A minibinder for a cyclic nucleotide-binding domain

The target was a cyclic nucleotide-binding domain-containing protein from Rotaria sp. Silwood1.

Target sequence, possibly a single domain of the protein: MFSPNRRSYGFRQITFNSDRYIITQEEQVNFFFIITSGQVVVSKKSSPDQEVVLKILGEGDYFGALPIFFNIPSHVALKARDQVTCMMMDRQTFQGMVAPEIKSIERITQAYYEFIHSVEK

Starting minibinder sequence: QARPITRAELERLGYSGDPIPRIDGVTARPIDPNSPRSARYLRRFLESVRSGRFSDFSLLEDVLARAR

Computed backbone of the complex, before any changes:
Amino acid sequence: MFSPNRRSYGFRQITFNSDRYIITQEEQVNFFFIITSGQVVVSKKSSPDQEVVLKILGEGDYFGALPIFFNIPSHVALKARDQVTCMMMDRQTFQGMVAPEIKSIERITQAYYEFIHSVEK
Amino acid sequence: QARPITRAELERLGYSGDPIPRIDGVTARPIDPNSPRSARYLRRFLESVRSGRFSDFSLLEDVLARAR
């Protein structure tokens, strides 16, 4: 007999050793991260042996929010450049935290959908 | 030789309560979101959302720039 897992993951400090992928390209994202120490490389694979670096994130930067907002997989990979520590929260906690900002989320959502529609043509 | 962390591993690391097996190269512990340090990070994020300067994915910024 097993006990059900608790739904709430709450807030966690999570630490990744250097070179760990935190989110892989095309992965479904269910956690939001704010970087509190270290640097994260944002990249996109153009071939199995090549990645194009798009940006390097540092303390105070965040990732994972847009895939949650749009319920889409990540279009980029996120990898720890050195030892990285983040605040991590699950989808439910994140959605509850951002609920008061719904108008700003709607604006961002509209801009994203307009872009997706224009690119698909 | 780091491998990608999986969704299932993140869920197990995020679970409070009973000990969760450690994943090589990844550790986690619960934190108080209301501590002054945590609150500062959360406030900074919420201000970026409120202002519309949402920039947690450089890809989205690049995507929006191409759309304009």
């Amino acid at each position: 007999m097993f006990s059900p897992n608790r739904r709430s993951y709450g807030f966690r400090q999570i630490t990744f050793n250097s070179d760990r992928y935190i989110i892989t390209q095309e992965e479904q994202v269910n956690f939001f991260f704010i970087i509190t120490s270290g640097q994260v490389v944002v990249s996109k694979k153009s071939s199995p042996d090549q990645e194009v670096v798009l940006k390097i994130l540092g303390e105070g930067d965040y990732f994972g929010a847009l895939p949650i907002f749009f319920n889409i997989p990540s279009h980029v990979a996120l990898k720890a450049r050195d030892q990285v520590t983040c605040m991590m929260m699950d989808r439910q906690t994140f959605q509850g935290m951002v609920a008061p900002e719904i108008k700003s989320i709607e604006r961002i959502t509209q801009a994203y959908y307009e872009f997706i529609h224009s690119v698909e043509k | 030789q780091a491998r990608p962390i999986t969704r299932a591993e993140l869920e197990r690391l995020g679970y409070s309560g009973d000990p969760i097996p450690r994943i090589d190269g990844v550790t986690a512990r619960p934190i108080d979101p209301n501590s002054p340090r945590s609150a500062r990070y959360l406030r900074r994020f919420l201000e970026s959302v409120r202002s519309g300067r949402f920039s947690d994915f450089s890809l989205l910024e690049d995507v929006l720039a191409r759309a304009r």

All structures were computed, and every effect on binding is a prediction drawn from them, not a measurement.

For the first variant, P4M with V49G, the predicted affinity declined sharply, and no reliable bound arrangement emerged. Binder Pro4, in the N-terminal loop, had rested on target Tyr21 and Thr24, and Val49, in helix 2, on target Glu101. Removing proline's rigidity and putting glycine in a helix may both have loosened the binder. The starting design remained the parent sequence, the best so far and the basis for the next step.

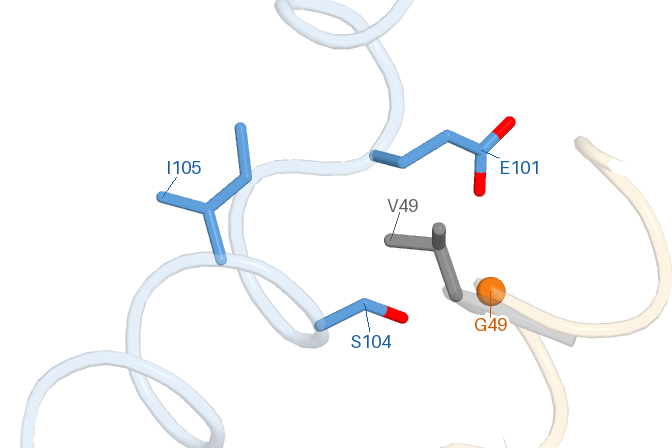
V49G near target Glu101, Ser104 and Ile105, with the old side chain gray, the new residue orange and the target's residues blue. The close-ups each come from a single predicted structure, whose polar contacts are dashed; some don't hold up in repeat predictions, and the text doesn't count them.

With S48A and D56N, the binder's modelled hold on the target loosened. Ser48 in helix 2 had hydrogen-bonded to target Tyr62, which alanine's side chain cannot do. Asp56 in helix 3 had bonded to the backbone of target Ala65 and lain against Phe63 and Leu66. The binder shifted, and both new residues merely grazed Tyr62.

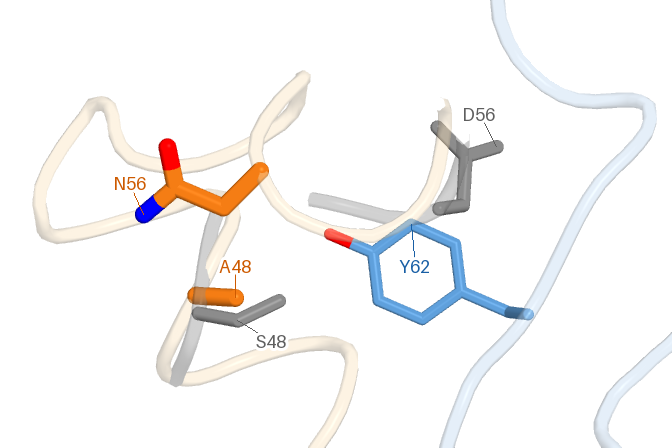
D56N and S48A beside target Tyr62, with the old binder laid onto the new pose.

With I31D and L59M, predicted binding came out far weaker than for the parent sequence. Binder Ile31, in a loop, had nestled among target Phe11, Arg12, Gln13 and Met87, while Leu59 in helix 4 had touched target His75. No convincing complex formed, perhaps because a charged aspartate is costly to bury.

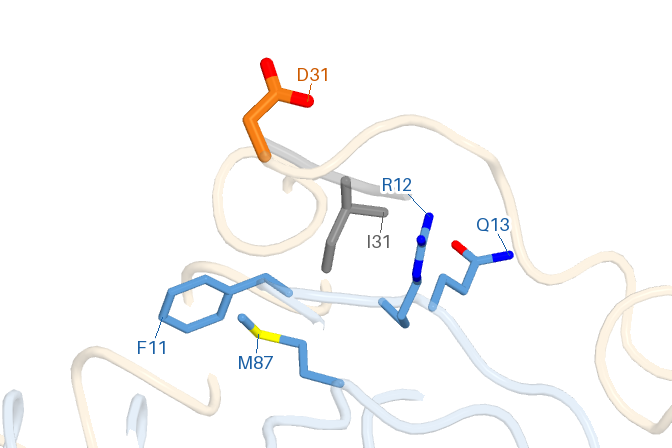
I31D, laid onto the earlier pose, among target Phe11, Arg12, Gln13 and Met87.

The P30A and Y41I variant was predicted to be strongly affinity-lowering, with no dependable placement on the target. Pro30, in the binder's strand, had touched target Arg12. Tyr41 in helix 2 had lain against target Ile34, Thr36, Gly60 and Met87 and hydrogen-bonded to Glu59. Isoleucine offered neither its ring nor its hydroxyl.

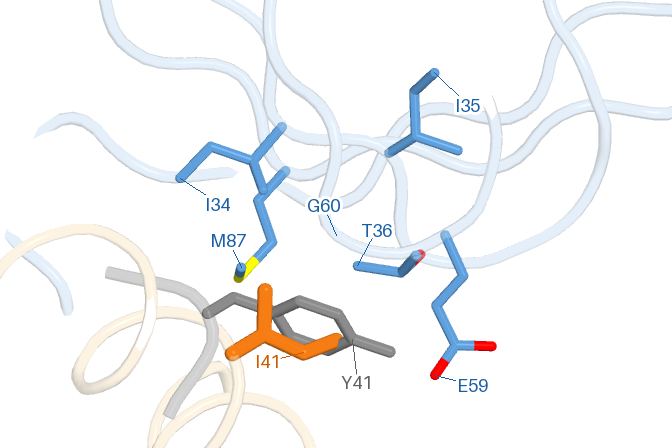
Y41I beside target Ile34, Thr36, Glu59, Gly60 and Met87.

The modelled interaction of the P30D and F54T variant lost strength against the parent sequence. Asp30 gained a salt bridge to target Arg12. In helix 3, however, Phe54 had reached target Tyr62, Ala65, Leu66, Phe69 and Ile108, and threonine kept only Tyr62. The lost hydrophobic contact plausibly outweighed the new charge pair.

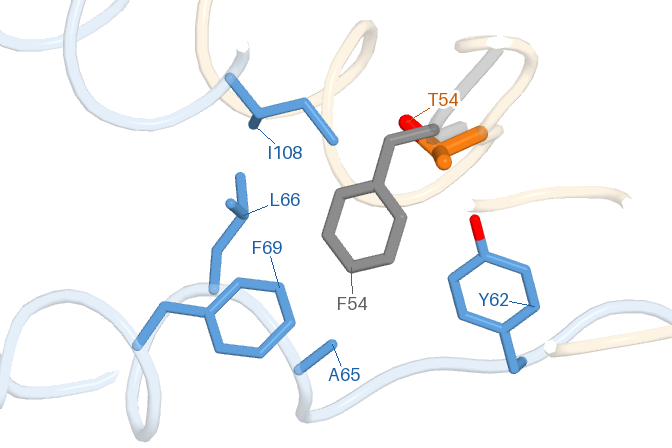
F54T among target Tyr62, Ala65, Leu66, Phe69 and Ile108.

Predicted binding by the I23V and F45D variant trailed far behind that of the parent sequence, and its position was unresolved. Binder loop residue Ile23 had only brushed target Arg20, but Phe45 in helix 2 had sat among target Phe32, Tyr62, Phe94, Met97 and Val98. A carboxylate in that oily pocket was the likelier cause.

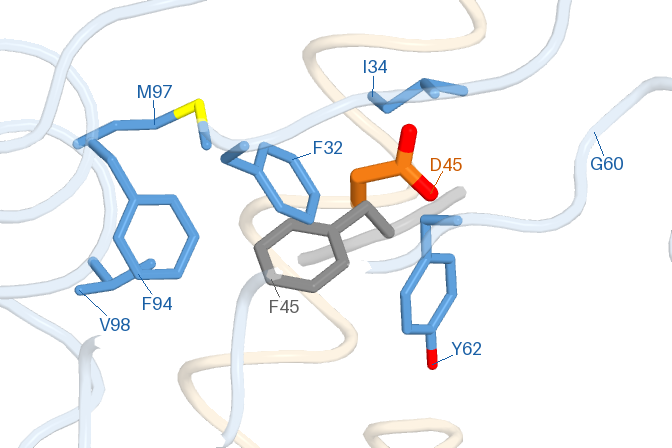
F45D, laid onto the earlier pose, among target Phe32, Tyr62, Phe94, Met97 and Val98.

For the Y41M and L60S variant, computed affinity declined steeply, leaving no trustworthy complex. Methionine could not reproduce the hydrogen bond from binder Tyr41 to target Glu59. In helix 4, small, polar serine was probably a poor substitute for Leu60 against target Leu66 and Tyr112.

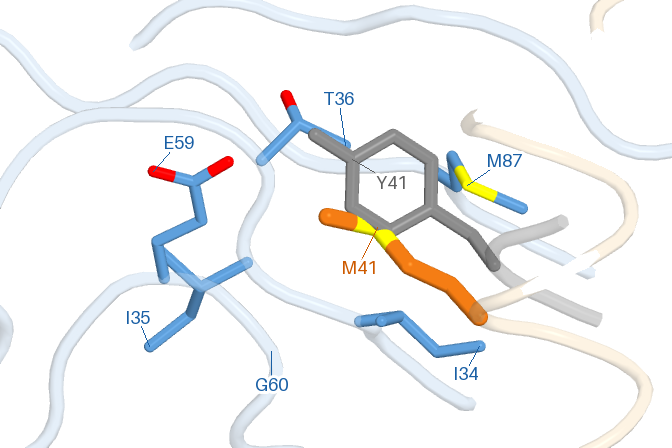
Y41M beside target Ile34, Thr36, Glu59 and Met87.

With E11V and Y41L, the predicted hold loosened greatly, and again the binder could not be placed reliably. Glu11 in helix 1 had leaned on target Phe31. Isoleucine, methionine and leucine at binder position 41 had now all fared badly, suggesting a need for tyrosine, although each came with a second mutation.

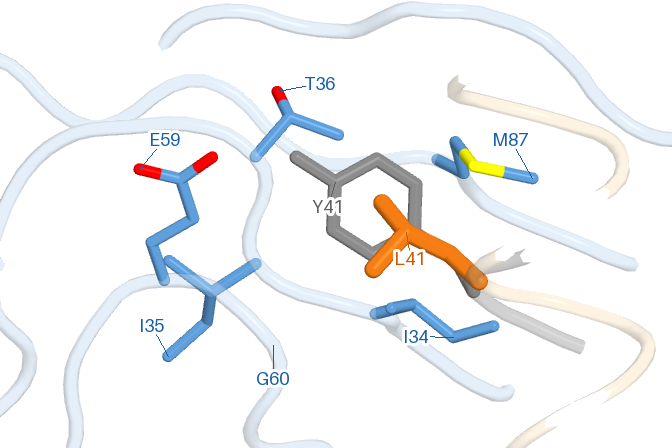
Y41L beside target Ile34, Thr36, Glu59 and Met87.

With A2M and Y15W, computed binding came out weaker than for the parent sequence. Binder loop residue Ala2 had touched target Arg20, and Tyr15 in helix 1 had skimmed target Arg12. Neither larger replacement found a lasting partner, and the binder moved, separating its Leu10 from target Phe31.

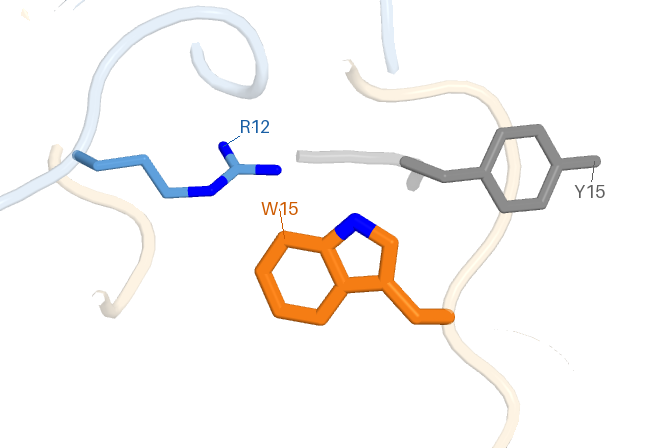
Y15W near target Arg12, with the old binder laid onto the new pose.

The Q1P and R7Q variant was predicted to be affinity-enhancing and became the parent sequence. The binder's first residue had no consistent contact before or after, and Gln7 in helix 1 gave up arginine's hydrogen bond to target Gln28, so the mutated residues' contacts did not explain the gain. The binder resettled, bringing Leu13 onto target Phe31 and Tyr15 onto target Phe16, while its strand lost contacts with target Ile14 and Thr15.

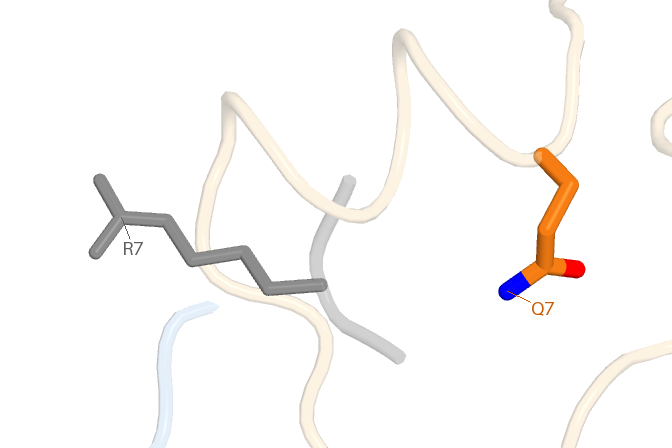
R7Q, with the old binder laid onto the new pose and no target residue close enough to draw.

The computed interaction of the L13F and S58N variant lost much strength against the new parent sequence. Leu13 in helix 1 had lain against target Tyr9 and Phe31, and binder loop residue Ser58 against target Pro67. The binder shifted and neither replacement stayed engaged, so aromatic neighbours were no guarantee that another ring would fit.

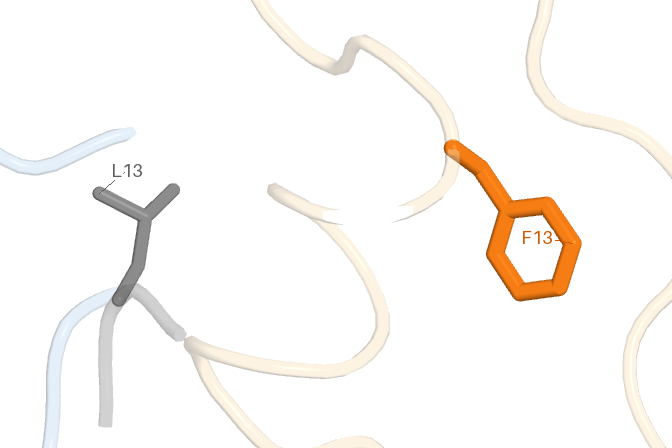
L13F, with the old binder laid onto the new pose and no target residue close enough to draw.

Predicted binding by the P33K and F57V variant fell far short of that of the parent sequence, with no credible docking. Binder loop residue Pro33 had rested on target Phe11, whereas Phe57 in helix 3 had only glanced off target Val42, Tyr62, Val76 and Leu78. Losing the proline-aromatic pairing may have mattered, as may a disturbance of the binder's fold.

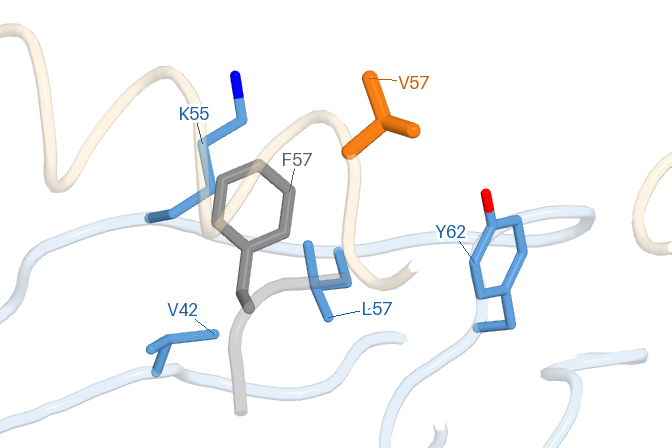
F57V, laid onto the earlier pose, near target Val42, Lys55, Leu57 and Tyr62.

For the I5E and S16Y variant, modelled affinity declined. Both mutations lay in binder loops. Ile5 had contacted target Tyr9 and Arg12, and glutamate held neither, despite a charge complementary to arginine. Tyr16 met target Tyr9 where serine had met Glu27, and the repositioned binder withdrew Leu10 and Leu13 from target Phe31.

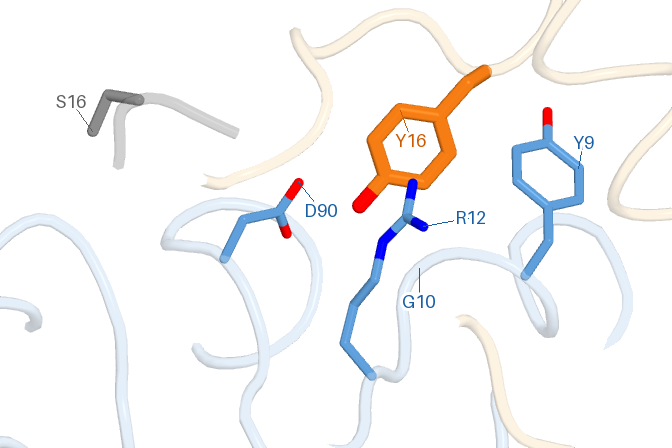
S16Y near target Tyr9, Gly10, Arg12 and Asp90, with the old binder laid onto the new pose.

With D18R and S58Q, the expected hold loosened greatly. Binder loop residue Asp18 had lain against target Arg20 and hydrogen-bonded to the backbone of Tyr21. Arginine lost these contacts, possibly through repulsion from Arg20, and in the shifted complex binder Gln58 scarcely reached target Lys55.

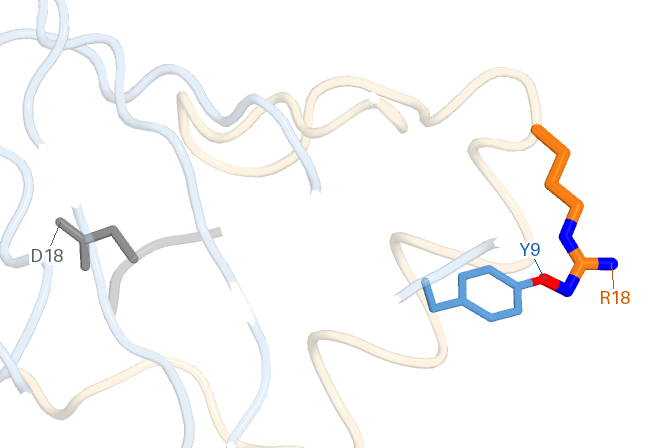
D18R near target Tyr9, with the old binder laid onto the new pose.

With V49L and S58Q, predicted binding came out about equal to that of the parent sequence, which was kept. Where valine had made only faint contact, binder Leu49 reached target Phe69, Val98, Glu101, Ser104 and Ile108. Binder Gln58 hydrogen-bonded to target Ser74, while Asp56 left target Ala65. The added contacts brought no net benefit, but the tolerance of S58Q here cast suspicion on D18R in the preceding step.

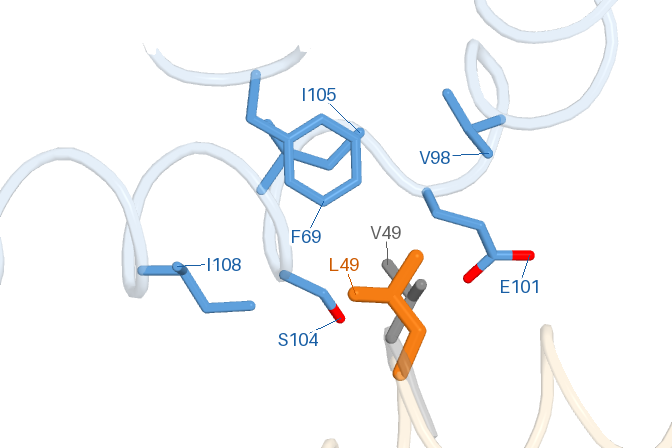
V49L among target Phe69, Val98, Glu101, Ser104 and Ile108.

The I31M and S58N variant was predicted to be strongly affinity-lowering. Binder Met31 preserved isoleucine's contacts, including the backbone hydrogen bond with target Phe11, but Asn58 left target Pro67 and the binder shifted. S58N had now accompanied two large losses, which implicated it without isolating it.

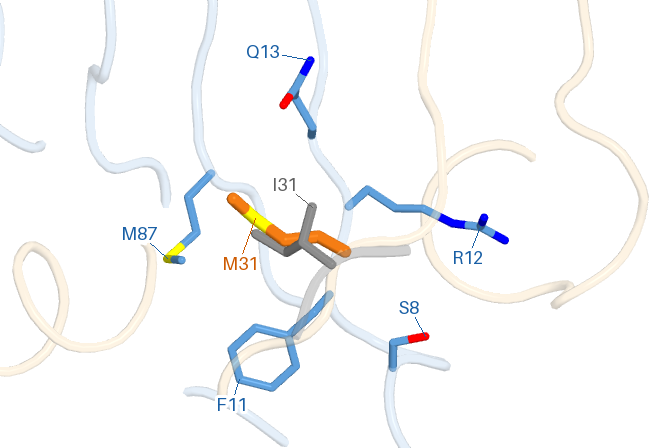
I31M among target Phe11, Arg12, Gln13 and Met87.

The modelled interaction of the L42F and F45L variant lost much strength against the parent sequence. In helix 2, Phe42 kept leucine's partners and added target Phe2, Ile34 and Met89, while binder Leu45 no longer reached target Ala65, Phe94 or Met97. The pocket was probably underfilled, although crowding at position 42 could also have contributed.

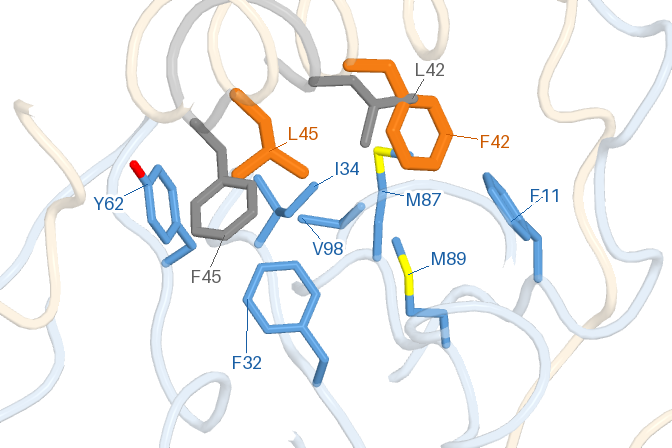
F45L and L42F among target Phe11, Phe32, Ile34, Tyr62, Met87, Met89 and Val98.

Predicted binding by the G14F and I31L variant surpassed that of the parent sequence, and both mutations were carried forward. Gly14 in helix 1 had offered only a backbone hydrogen bond to target Asn30. Phenylalanine spread across target Gly10, Phe11, Arg12, Phe31, Met88, Met89 and Asp90, and its backbone bonded to Arg12. Covering this partly hydrophobic patch plausibly helped. Binder Leu31 kept isoleucine's neighbours but lost the backbone bond with target Phe11, and the binder's N-terminal loop returned to target Arg20.

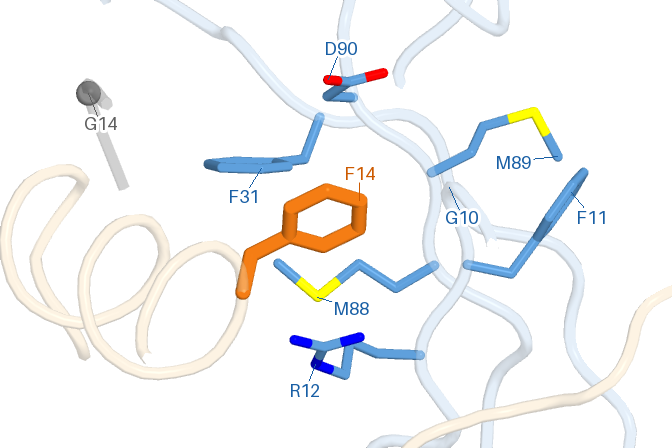
G14F among target Phe11, Arg12, Phe31, Met88, Met89 and Asp90, with the old binder laid onto the new pose.

For the T27V and L31I variant, predicted affinity held steady, and neither mutation was kept. In the binder's strand, Val27 retained the backbone pairing with target Thr15, which did not involve threonine's hydroxyl. Binder Ile31 met the same residues as leucine. This reversal pointed to G14F as the source of the preceding gain, unless T27V masked a difference.

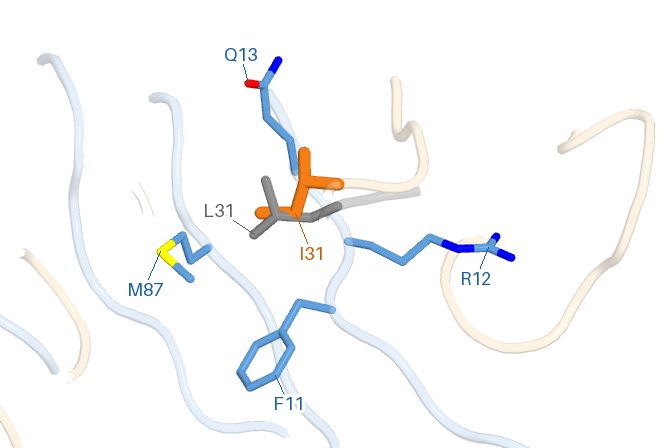
L31I among target Phe11, Arg12, Gln13 and Met87.

The best design overall carried Q1P, R7Q, G14F and I31L, and was predicted to bind far better than the starting design, with a confidently modelled interface.

Final sequence: PARPITQAELERLFYSGDPIPRIDGVTARPLDPNSPRSARYLRRFLESVRSGRFSDFSLLEDVLARAR

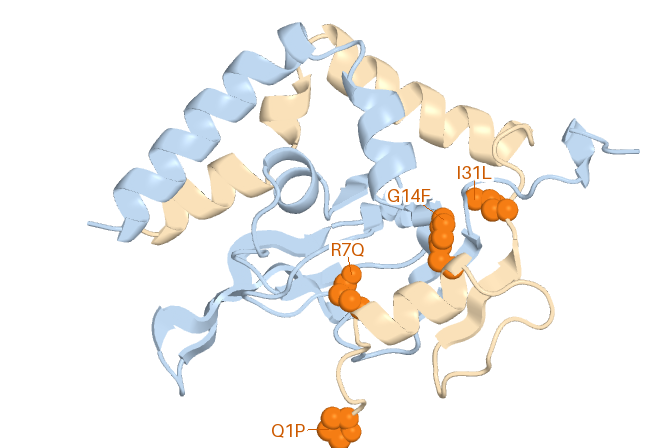
The final complex, with the target pale blue, the binder pale orange and the side chains that differ from the start as orange spheres.

The predictions favored a binder anchored by aromatic side chains: Phe45 in the pocket lined by target Phe32, Tyr62, Phe94 and Met97; Tyr41 with its hydroxyl at target Glu59; Phe54 against target Tyr62, Ala65 and Ile108; and Phe14 beside target Arg12, Phe31 and Met88. Around these, they favored leucine or isoleucine at binder position 31 and proline at 33, both against target Phe11, and hydrophobic residues at binder positions 5, 42 and 60. Position 49 accepted valine or leucine, and position 27 threonine or valine.

Because mutations came in pairs, each preference remained an inference. The predictions disfavored variants that put acidic residues at the binder's hydrophobic positions 5, 31 or 45, removed the ring at 41, 45 or 54, or carried glycine at 49, arginine at 18 or asparagine at 58. Added bulk fared best where it covered fresh target surface and left the existing aromatic anchors intact.